# Shaping a minibinder against Elongin-B

A phenylalanine on a β-strand was the landmark of this site on Elongin-B, which also took in part of a helix and a proline-rich loop near the C-terminus. All structures and outcomes described here came from computation, not from experiment.

Target sequence: MDVFLMIRRHKTTIFTDAKESTTVYELKRIVEGILKRPPEDQRLFKDDQILEDSKTLGDCGFTNQTARPQAPATIGLAFRINDDVFEQLRIDSFSTPPELPDVMKPQDSGSAASEQGVQ

Starting minibinder, 92 residues: QIYYFNEGAFIYENSNGDKLFLSNAYPEDEEDEPKLIPGFVMKGGKFEPVKAPIYDEFKKIFDDDGKPVDPDSKEYKEAYKKFKELVKKYLQ

Here is the predicted structure of the unmutated complex.
């Protein structure tokens, strides 16, 4: 079963698909290929809970119903700072475009001919 | 496939929950590795990369700081119309 994920840290977001049978460790290897940090320097989180390397994503509660392409599940990522300490988990919000709200209504809404509710 | 952003992204969303992400960072060449892309759409159970035309129009409307580029100009108004139509096509 495919699961769809956002692995998020600070301003970084990695969008990937995986299998329910994929292990947390294998997911850390994917992160390593992108962000160049080895698995031992990574912590992955579901909400506030640290995920164990040997568990599958399915064991952690990621299913094709909860980690969908249209609504991927979020996995938090924190890196080791030094030998003894990991950084605090922090995920920055996505930005809203500055121009979208007021001027994005359909151009047709002002036309008398467009009152029919076309779909 | 794997897509990622390092500098955040803008999100447009429709009432169905479909999302269009547009990255602040545009790749200058194909990649180092892994792939940094200008954007993608999540809809219909799929991740699909966006094509350059929407990102080209996006950059005509906003500068690197996210500020409008000369919003009273003819060029801005034309780009804004095209951008709006492309967003609607991705998120219809």
């Amino acid at each position: 079963m495919d699961v769809f994920l956002m692995i998020r840290r600070h301003k970084t977001t990695i969008f990937t698909d995986a299998k329910e049978s994929t292990t947390v460790y294998e997911l850390k290897r994917i992160v390593e290929g992108i962000l160049k940090r080895p698995p031992e320097d990574q912590r992955l989180f579901k909400d506030d809970q640290i995920l164990e390397d040997s568990k599958t994503l399915g064991d952690c509660g990621f299913t094709n119903q909860t980690a969908r392409p249209q609504a991927p599940a979020t996995i938090g990522l924190a890196f080791r700072i030094n030998d003894d300490v990991f950084e605090q988990l922090r995920i920055d919000s996505f930005s809203t475009p500055p121009e979208l709200p007021d001027v994005m209504k359909p151009q047709d809404s002002g036309s008398a001919a467009s009152e029919q509710g076309v779909q | 496939q794997i897509y990622y952003f390092n500098e955040g992204a803008f999100i447009y969303e429709n009432s169905n929950g479909d999302k269009l992400f547009l990255s602040n960072a545009y790749p200058e060449d194909e990649e180092d590795e892994p792939k940094l892309i200008p954007g993608f759409v999540m809809k219909g159970g799929k991740f699909e990369p966006v094509k350059a035309p929407i990102y080209d129009e996006f950059k005509k409307i906003f500068d690197d700081d996210g500020k409008p580029v000369d919003p009273d100009s003819k060029e801005y108004k034309e780009a804004y119309k095209k951008f709006k139509e492309l967003v609607k096509k991705y998120l219809q």

Each variant was made by mutating the template, meaning the best binder so far. The first template was the starting design, which could not be placed on the target with confidence.

## 1. Tyr3Asp/Met42Arg

The Tyr3Asp/Met42Arg variant ranked lower than the template. It put charges in place of an aromatic ring in strand 1 and a nonpolar side chain in strand 4. Neither design had a reliable pose, so contacts could not explain the result.

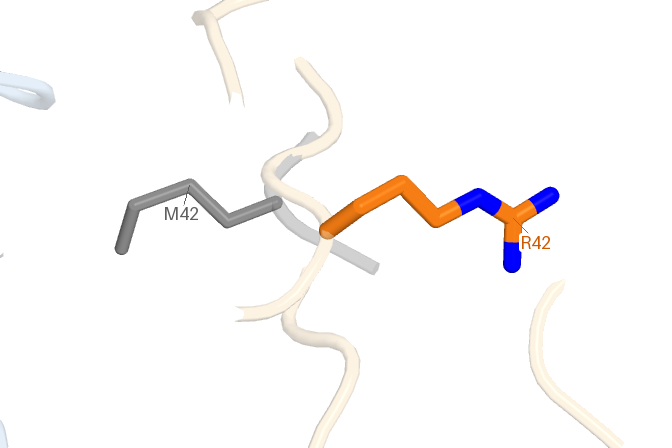
Met42Arg is shown with the old binder laid onto the new pose, the old side chain gray and the new orange, and no target residue (blue in other close-ups) near enough to draw. Dashes in these pictures mark polar contacts in a single prediction; the text goes by what most predictions agree on, which may be fewer bonds.

## 2. Ile2Tyr/Ala9Gln

Ile2Tyr/Ala9Gln was predicted to be harmful and was dropped. Both mutations introduced larger, more polar side chains, in strands 1 and 2 respectively. The binder's placement remained uncertain.

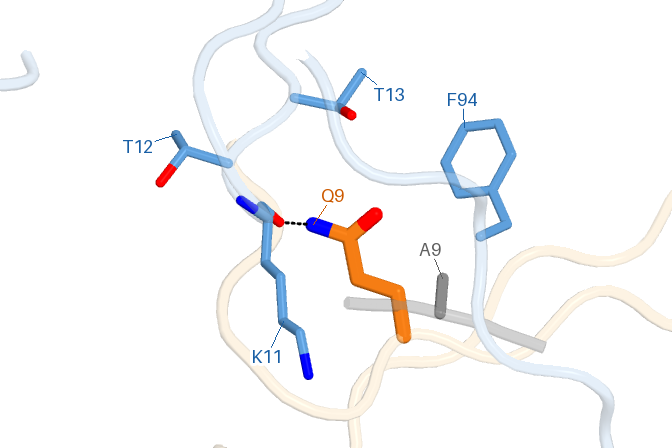
Ala9Gln is shown with target Lys11, Thr12, Thr13 and Phe94.

## 3. Asp18Gly/Tyr80Phe

With Asp18Gly/Tyr80Phe, the design ranked lower and the template stood. Strand 3 exchanged a carboxylate for flexible glycine, and helix 2 lost a hydroxyl. No dependable pose showed which loss mattered.

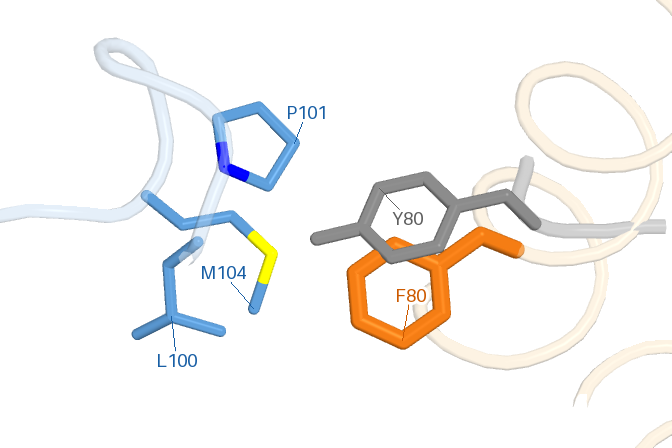
Tyr80Phe appears with target Leu100, Pro101 and Met104, the old binder overlaid on the new pose.

## 4. Gly17Lys/Lys46Val

Gly17Lys/Lys46Val ranked below the template and was discarded. Strand 3 gained a positive charge, while strand 5 traded one for valine. Although valine generally suits strands, no credible interface emerged.

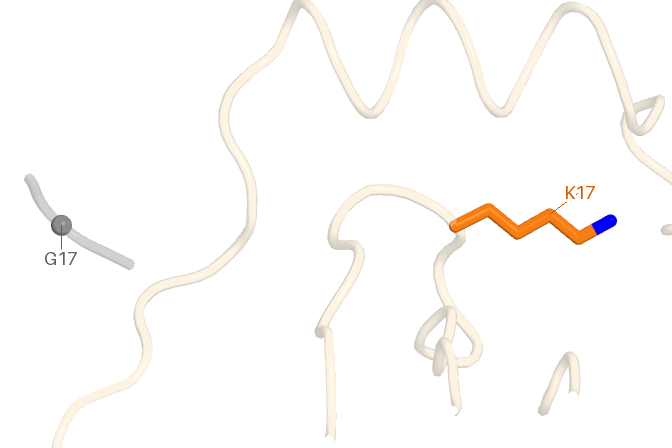
Gly17Lys appears with the old binder overlaid on the new pose and no target residue nearby.

## 5. Pro34Tyr/Tyr80Gln/Lys84Met

Pro34Tyr/Tyr80Gln/Lys84Met was predicted to be harmless, ranking about level with the template, and was not adopted. A loop lost its rigid proline, and helix 2 exchanged a ring for an amide and a charge for a nonpolar chain. The pose stayed unresolved.

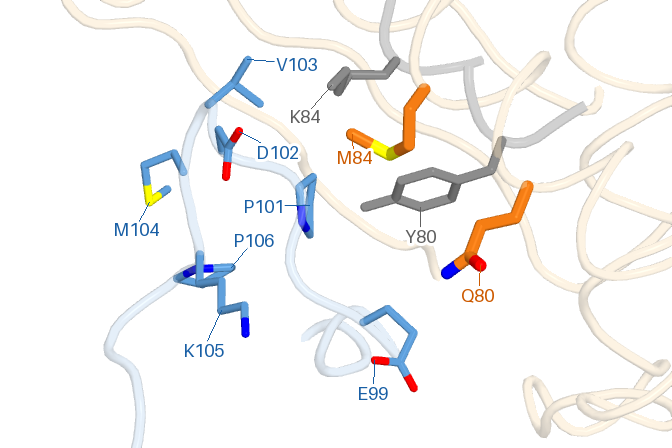
Lys84Met and Tyr80Gln are shown with target Glu99 and Pro101 through Pro106.

## 6. Phe5Asn/Glu7Met

The Phe5Asn/Glu7Met variant ranked lower and was set aside. A small amide replaced a hydrophobic ring in strand 1, and the following loop lost a negative charge. Asparagine may have suited the strand poorly, but there were no reliable contacts to consult.

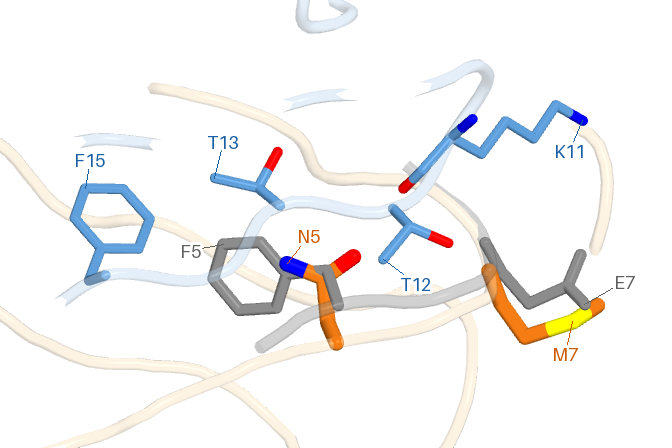
Phe5Asn and Glu7Met are shown with target Lys11, Thr12, Thr13 and Phe15.

## 7. Phe10Leu/Gly17Tyr

Phe10Leu/Gly17Tyr was predicted to be harmful, leaving the template unchanged. Position 10 in strand 2 stayed hydrophobic but lost its ring, while strand 3 gained one. Without a trustworthy pose, the cause remained open.

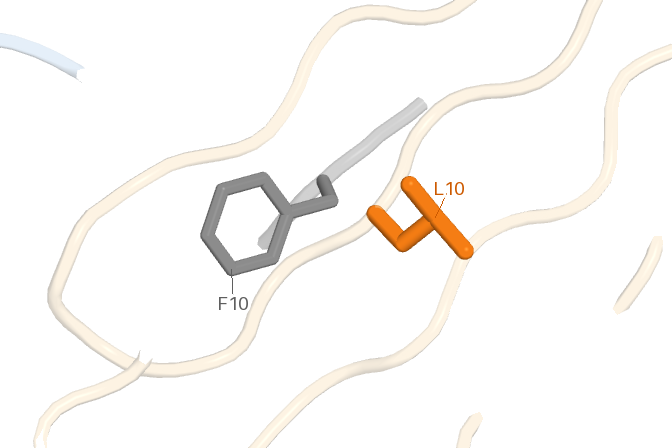
Phe10Leu appears with the old binder overlaid on the new pose and no target residue in range.

## 8. Ile11Trp/Phe62Ile

Ile11Trp/Phe62Ile ranked lower and was not kept. A bulky indole replaced a β-branched side chain in strand 2, and a loop ring became a smaller aliphatic group. The modelled complex was too uncertain to interpret.

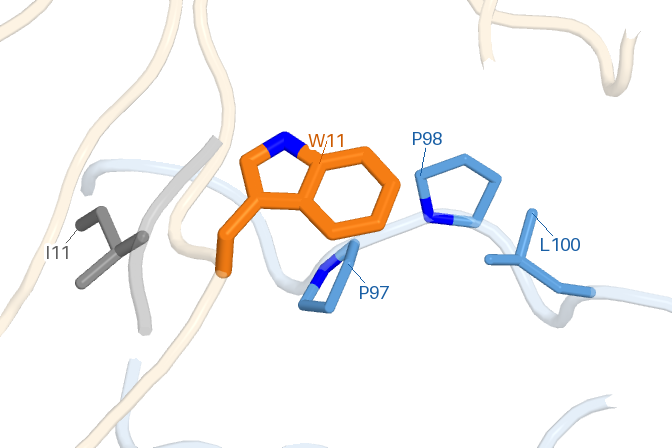
Ile11Trp appears with target Pro97, Pro98 and Leu100, the old binder overlaid on the new pose.

## 9. Glu7Val/Tyr12Ser

The template ranked higher than Glu7Val/Tyr12Ser and was retained. The mutations removed a loop charge and cut a broad aromatic side chain in strand 2 down to serine. Neither could be tied to a definite target contact.

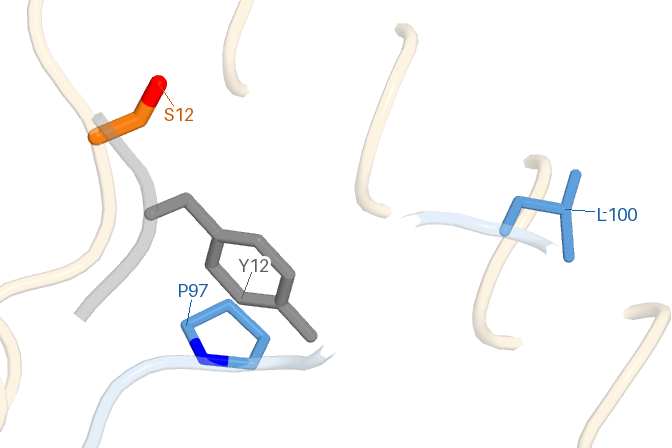
Tyr12Ser is shown with target Pro97 and Leu100.

## 10. Glu7Phe/Phe47Leu

Glu7Phe/Phe47Leu was predicted to be harmful and went no further. An acidic loop residue became aromatic, while strand 5 exchanged a ring for leucine. The binder still had no settled position.

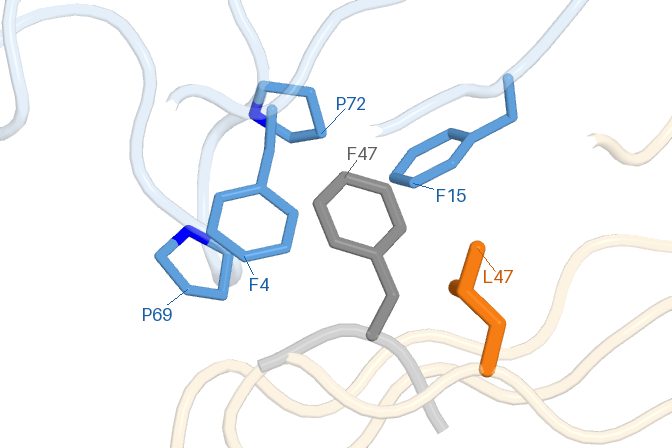
Phe47Leu is shown with target Phe4, Phe15, Pro69 and Pro72.

## 11. Gln1Tyr/Phe5His

Gln1Tyr/Phe5His ranked lower, so the starting design remained the template. The N-terminus gained a ring, and the ring at position 5 in strand 1 became smaller and more polar. The doubtful pose offered no explanation.

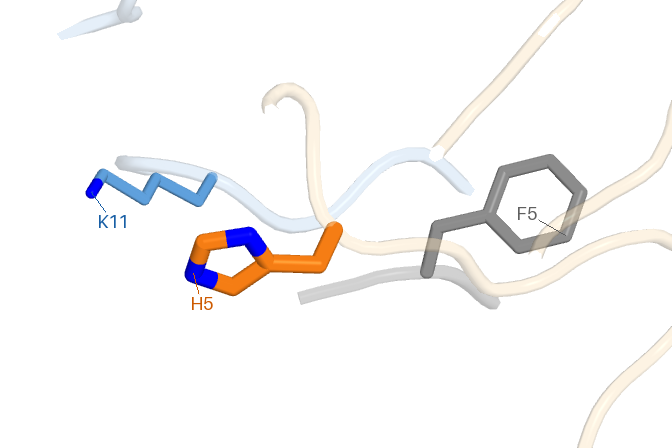
Phe5His appears with target Lys11, the old binder overlaid on the new pose.

## 12. Tyr4Ile/Asn6Asp/Phe40Leu

Tyr4Ile/Asn6Asp/Phe40Leu ranked far higher and became the template. The binder now had a confidently modelled pose. Its Ile4, in strand 1, rested against Ile34 of the target's helix, and its Leu40, in strand 4, met the landmark ring, target Phe15. Binder Asp6, in a loop, only grazed target Lys11 and Thr12.

The smaller aliphatic side chains may have fitted these hydrophobic surfaces better than the rings had, and aspartate may have complemented the lysine's charge. Because the mutations came together, none could take the credit alone.

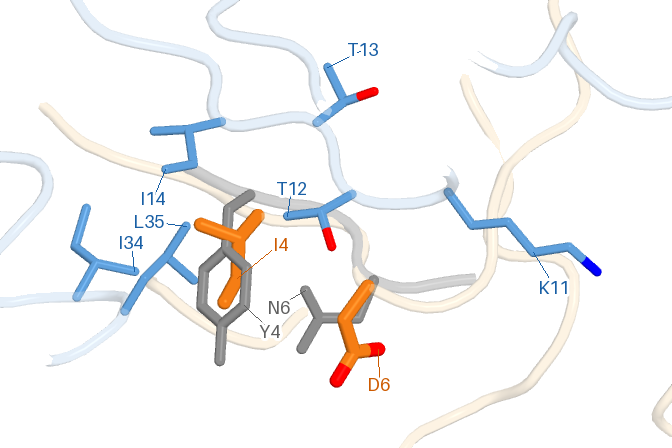
Tyr4Ile and Asn6Asp are shown with target Lys11 through Ile14, Ile34 and Leu35.

## 13. Tyr12Phe/Val87Ile

Tyr12Phe/Val87Ile was predicted to be helpful and was carried forward. In strand 2, binder Tyr12 had lain against target Pro97 and Leu100, whereas Phe12 kept only the proline. In helix 2, binder Val87 had contacted target Leu100, whereas Ile87 just brushed target Val103.

These sparser contacts did not explain the gain. One possibility was that a ring without a hydroxyl better suited this nonpolar stretch of loop.

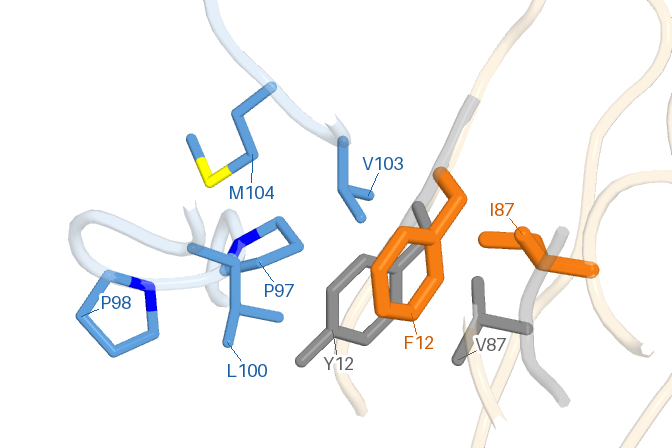
Tyr12Phe and Val87Ile are shown with target Pro97, Pro98, Leu100, Val103 and Met104.

## 14. Tyr3Leu/Phe5Ser/Lys84Phe

Tyr3Leu/Phe5Ser/Lys84Phe ranked far lower and was rejected. In the template's strand 1, Tyr3 and Phe5 had formed backbone hydrogen bonds with the backbone of target Phe15 and Thr13 respectively, and binder Phe5 had also leaned on target Phe15. Binder Lys84, in helix 2, had made a salt bridge with target Asp102. The variant could no longer be placed reliably.

Serine may have weakened both the packing and the strand pairing, since side chains influence whether a backbone stays extended. Phenylalanine also could not form the salt bridge, so the blame could not be apportioned.

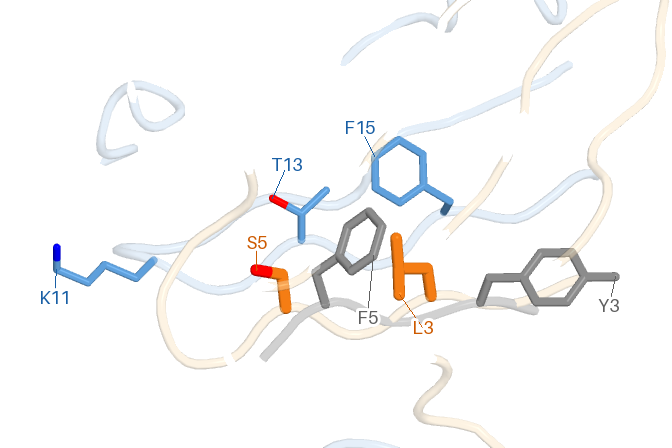
Phe5Ser and Tyr3Leu are shown with target Lys11, Thr13 and Phe15.

## 15. Phe10Met/Phe47Ile

Phe10Met/Phe47Ile ranked higher and supplied the next template. In strand 2, binder Met10 lay along target Ser95, Thr96 and Pro97, as the phenylalanine had. In strand 5, binder Phe47 had touched target Phe4, Phe15 and Thr16, but Ile47 met target Pro69 instead. Elsewhere, binder Gln1 lost its backbone hydrogen bond to target Thr16, and binder Phe62 left target Leu100.

The contacts alone did not account for the improvement. Flexible methionine may have followed the target loop more comfortably, or β-branched isoleucine may have suited its strand. Leucine at either position had appeared in lower-ranking variants, though with other mutations and on the starting template.

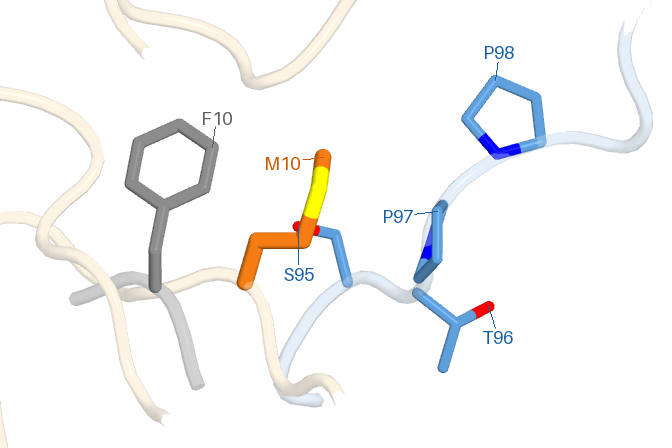
Phe10Met is shown with target Ser95, Thr96, Pro97 and Pro98.

## 16. Phe12Tyr/Asn16Lys

Phe12Tyr/Asn16Lys was predicted to be very harmful and was dropped. The binder's ring at position 12 still met target Pro97, and its loop residue 16 still skimmed target Gln70, but the overall pose shifted. Local contacts did not explain so large a fall. The restored hydroxyl, the new positive charge or both could have been responsible.

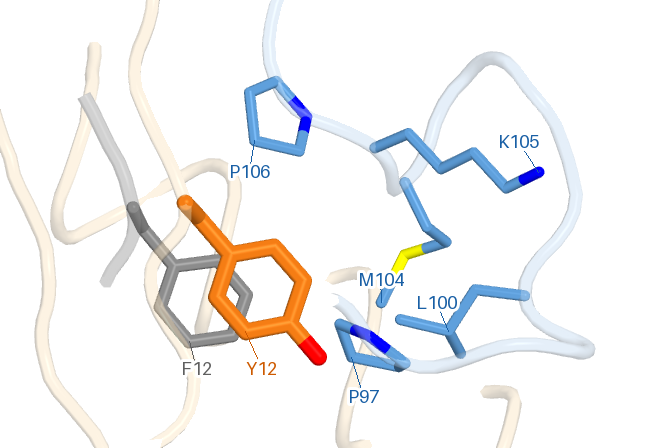
Phe12Tyr is shown with target Pro97, Leu100, Met104, Lys105 and Pro106.

## 17. Asn16Lys/Gly17His

Asn16Lys/Gly17His ranked higher, and both mutations entered the template. Binder Lys16 touched target Gln70 as lightly as asparagine had. In strand 3, the glancing contact of binder Gly17 with that glutamine became a backbone hydrogen bond from His17. Binder Tyr3 also gained packing against target Phe15.

Since the new bond used the backbone, histidine may have acted by adjusting the local conformation. Lys16 was tolerated here, which pointed to the Tyr12 hydroxyl as the likelier problem in variant 16, although neither mutation was tested alone.

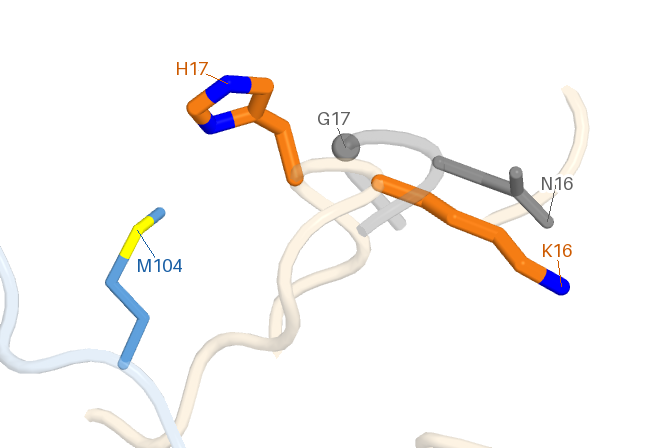
Gly17His and Asn16Lys are shown with target Met104.

## 18. Ile11Ser/Met42Val

Ile11Ser/Met42Val ranked far lower and was not adopted. In strand 2, binder Ser11 kept the backbone hydrogen bond with target Ser95 but lost isoleucine's packing against target Phe94. In strand 4, binder Met42 had spanned target Phe15, Gln70 and Pro72, whereas the shorter valine reached only Gln70. Binder Tyr3 also lost its packing against target Phe15, and binder His17 and Asp18 lost their hydrogen bonds to target Gln70.

Uncovering both target phenylalanines probably loosened the wider interface, though each mutation's share was unknown.

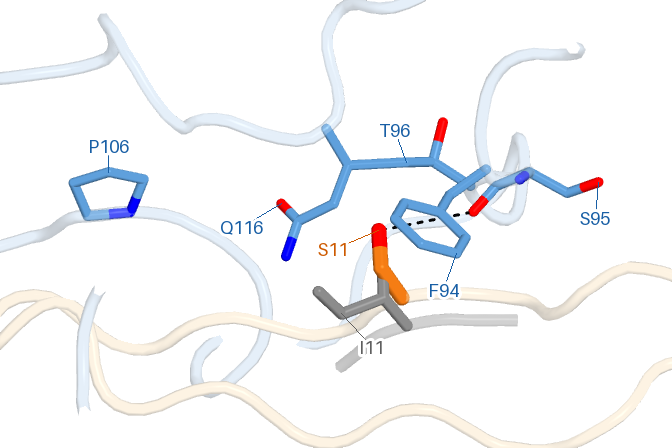
Ile11Ser is shown with target Phe94, Ser95, Thr96, Pro106 and Gln116.

## The best design

Variant 17 was the best overall, ranking far higher than the start and having a confidently predicted interface. It carried Tyr4Ile/Asn6Asp/Phe10Met/Tyr12Phe/Asn16Lys/Gly17His/Phe40Leu/Phe47Ile/Val87Ile.

Final sequence: QIYIFDEGAMIFENSKHDKLFLSNAYPEDEEDEPKLIPGLVMKGGKIEPVKAPIYDEFKKIFDDDGKPVDPDSKEYKEAYKKFKELIKKYLQ

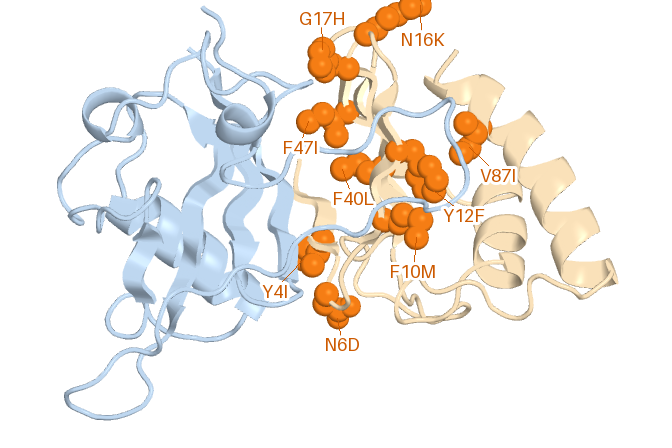
The whole final complex is shown with the target pale blue, the binder pale orange and the side chains that differ from the start as orange spheres.

## What Elongin-B wanted from a binder

The predictions favored backbone pairing surrounded by hydrophobic packing. Binder Tyr3, Phe5 and Gly8 paired with target Phe15, Thr13 and Lys11, while binder Ala9 and Ile11 paired with target Ser95.

Target Phe15 was covered by aromatic rings at binder positions 3, 5 and 21, leucine at 40 and a long methionine at 42. Isoleucines at binder positions 4, 11 and 47 suited target Ile34, Phe94 and Pro69 respectively, and nonpolar binder Met10 and Phe12 suited target Pro97. Target Gln70 was the polar anchor, hydrogen bonding with binder His17, Asp18, Lys19, Gly44 and Gly45.

The predictions disfavored small or polar replacements for binder Phe5 and Ile11, loss of the ring at 3, a short or charged residue at 42, and probably a hydroxyl at 12. Each preference was inferred from mutations made in combination, and whether any of these designs really bound remained unknown.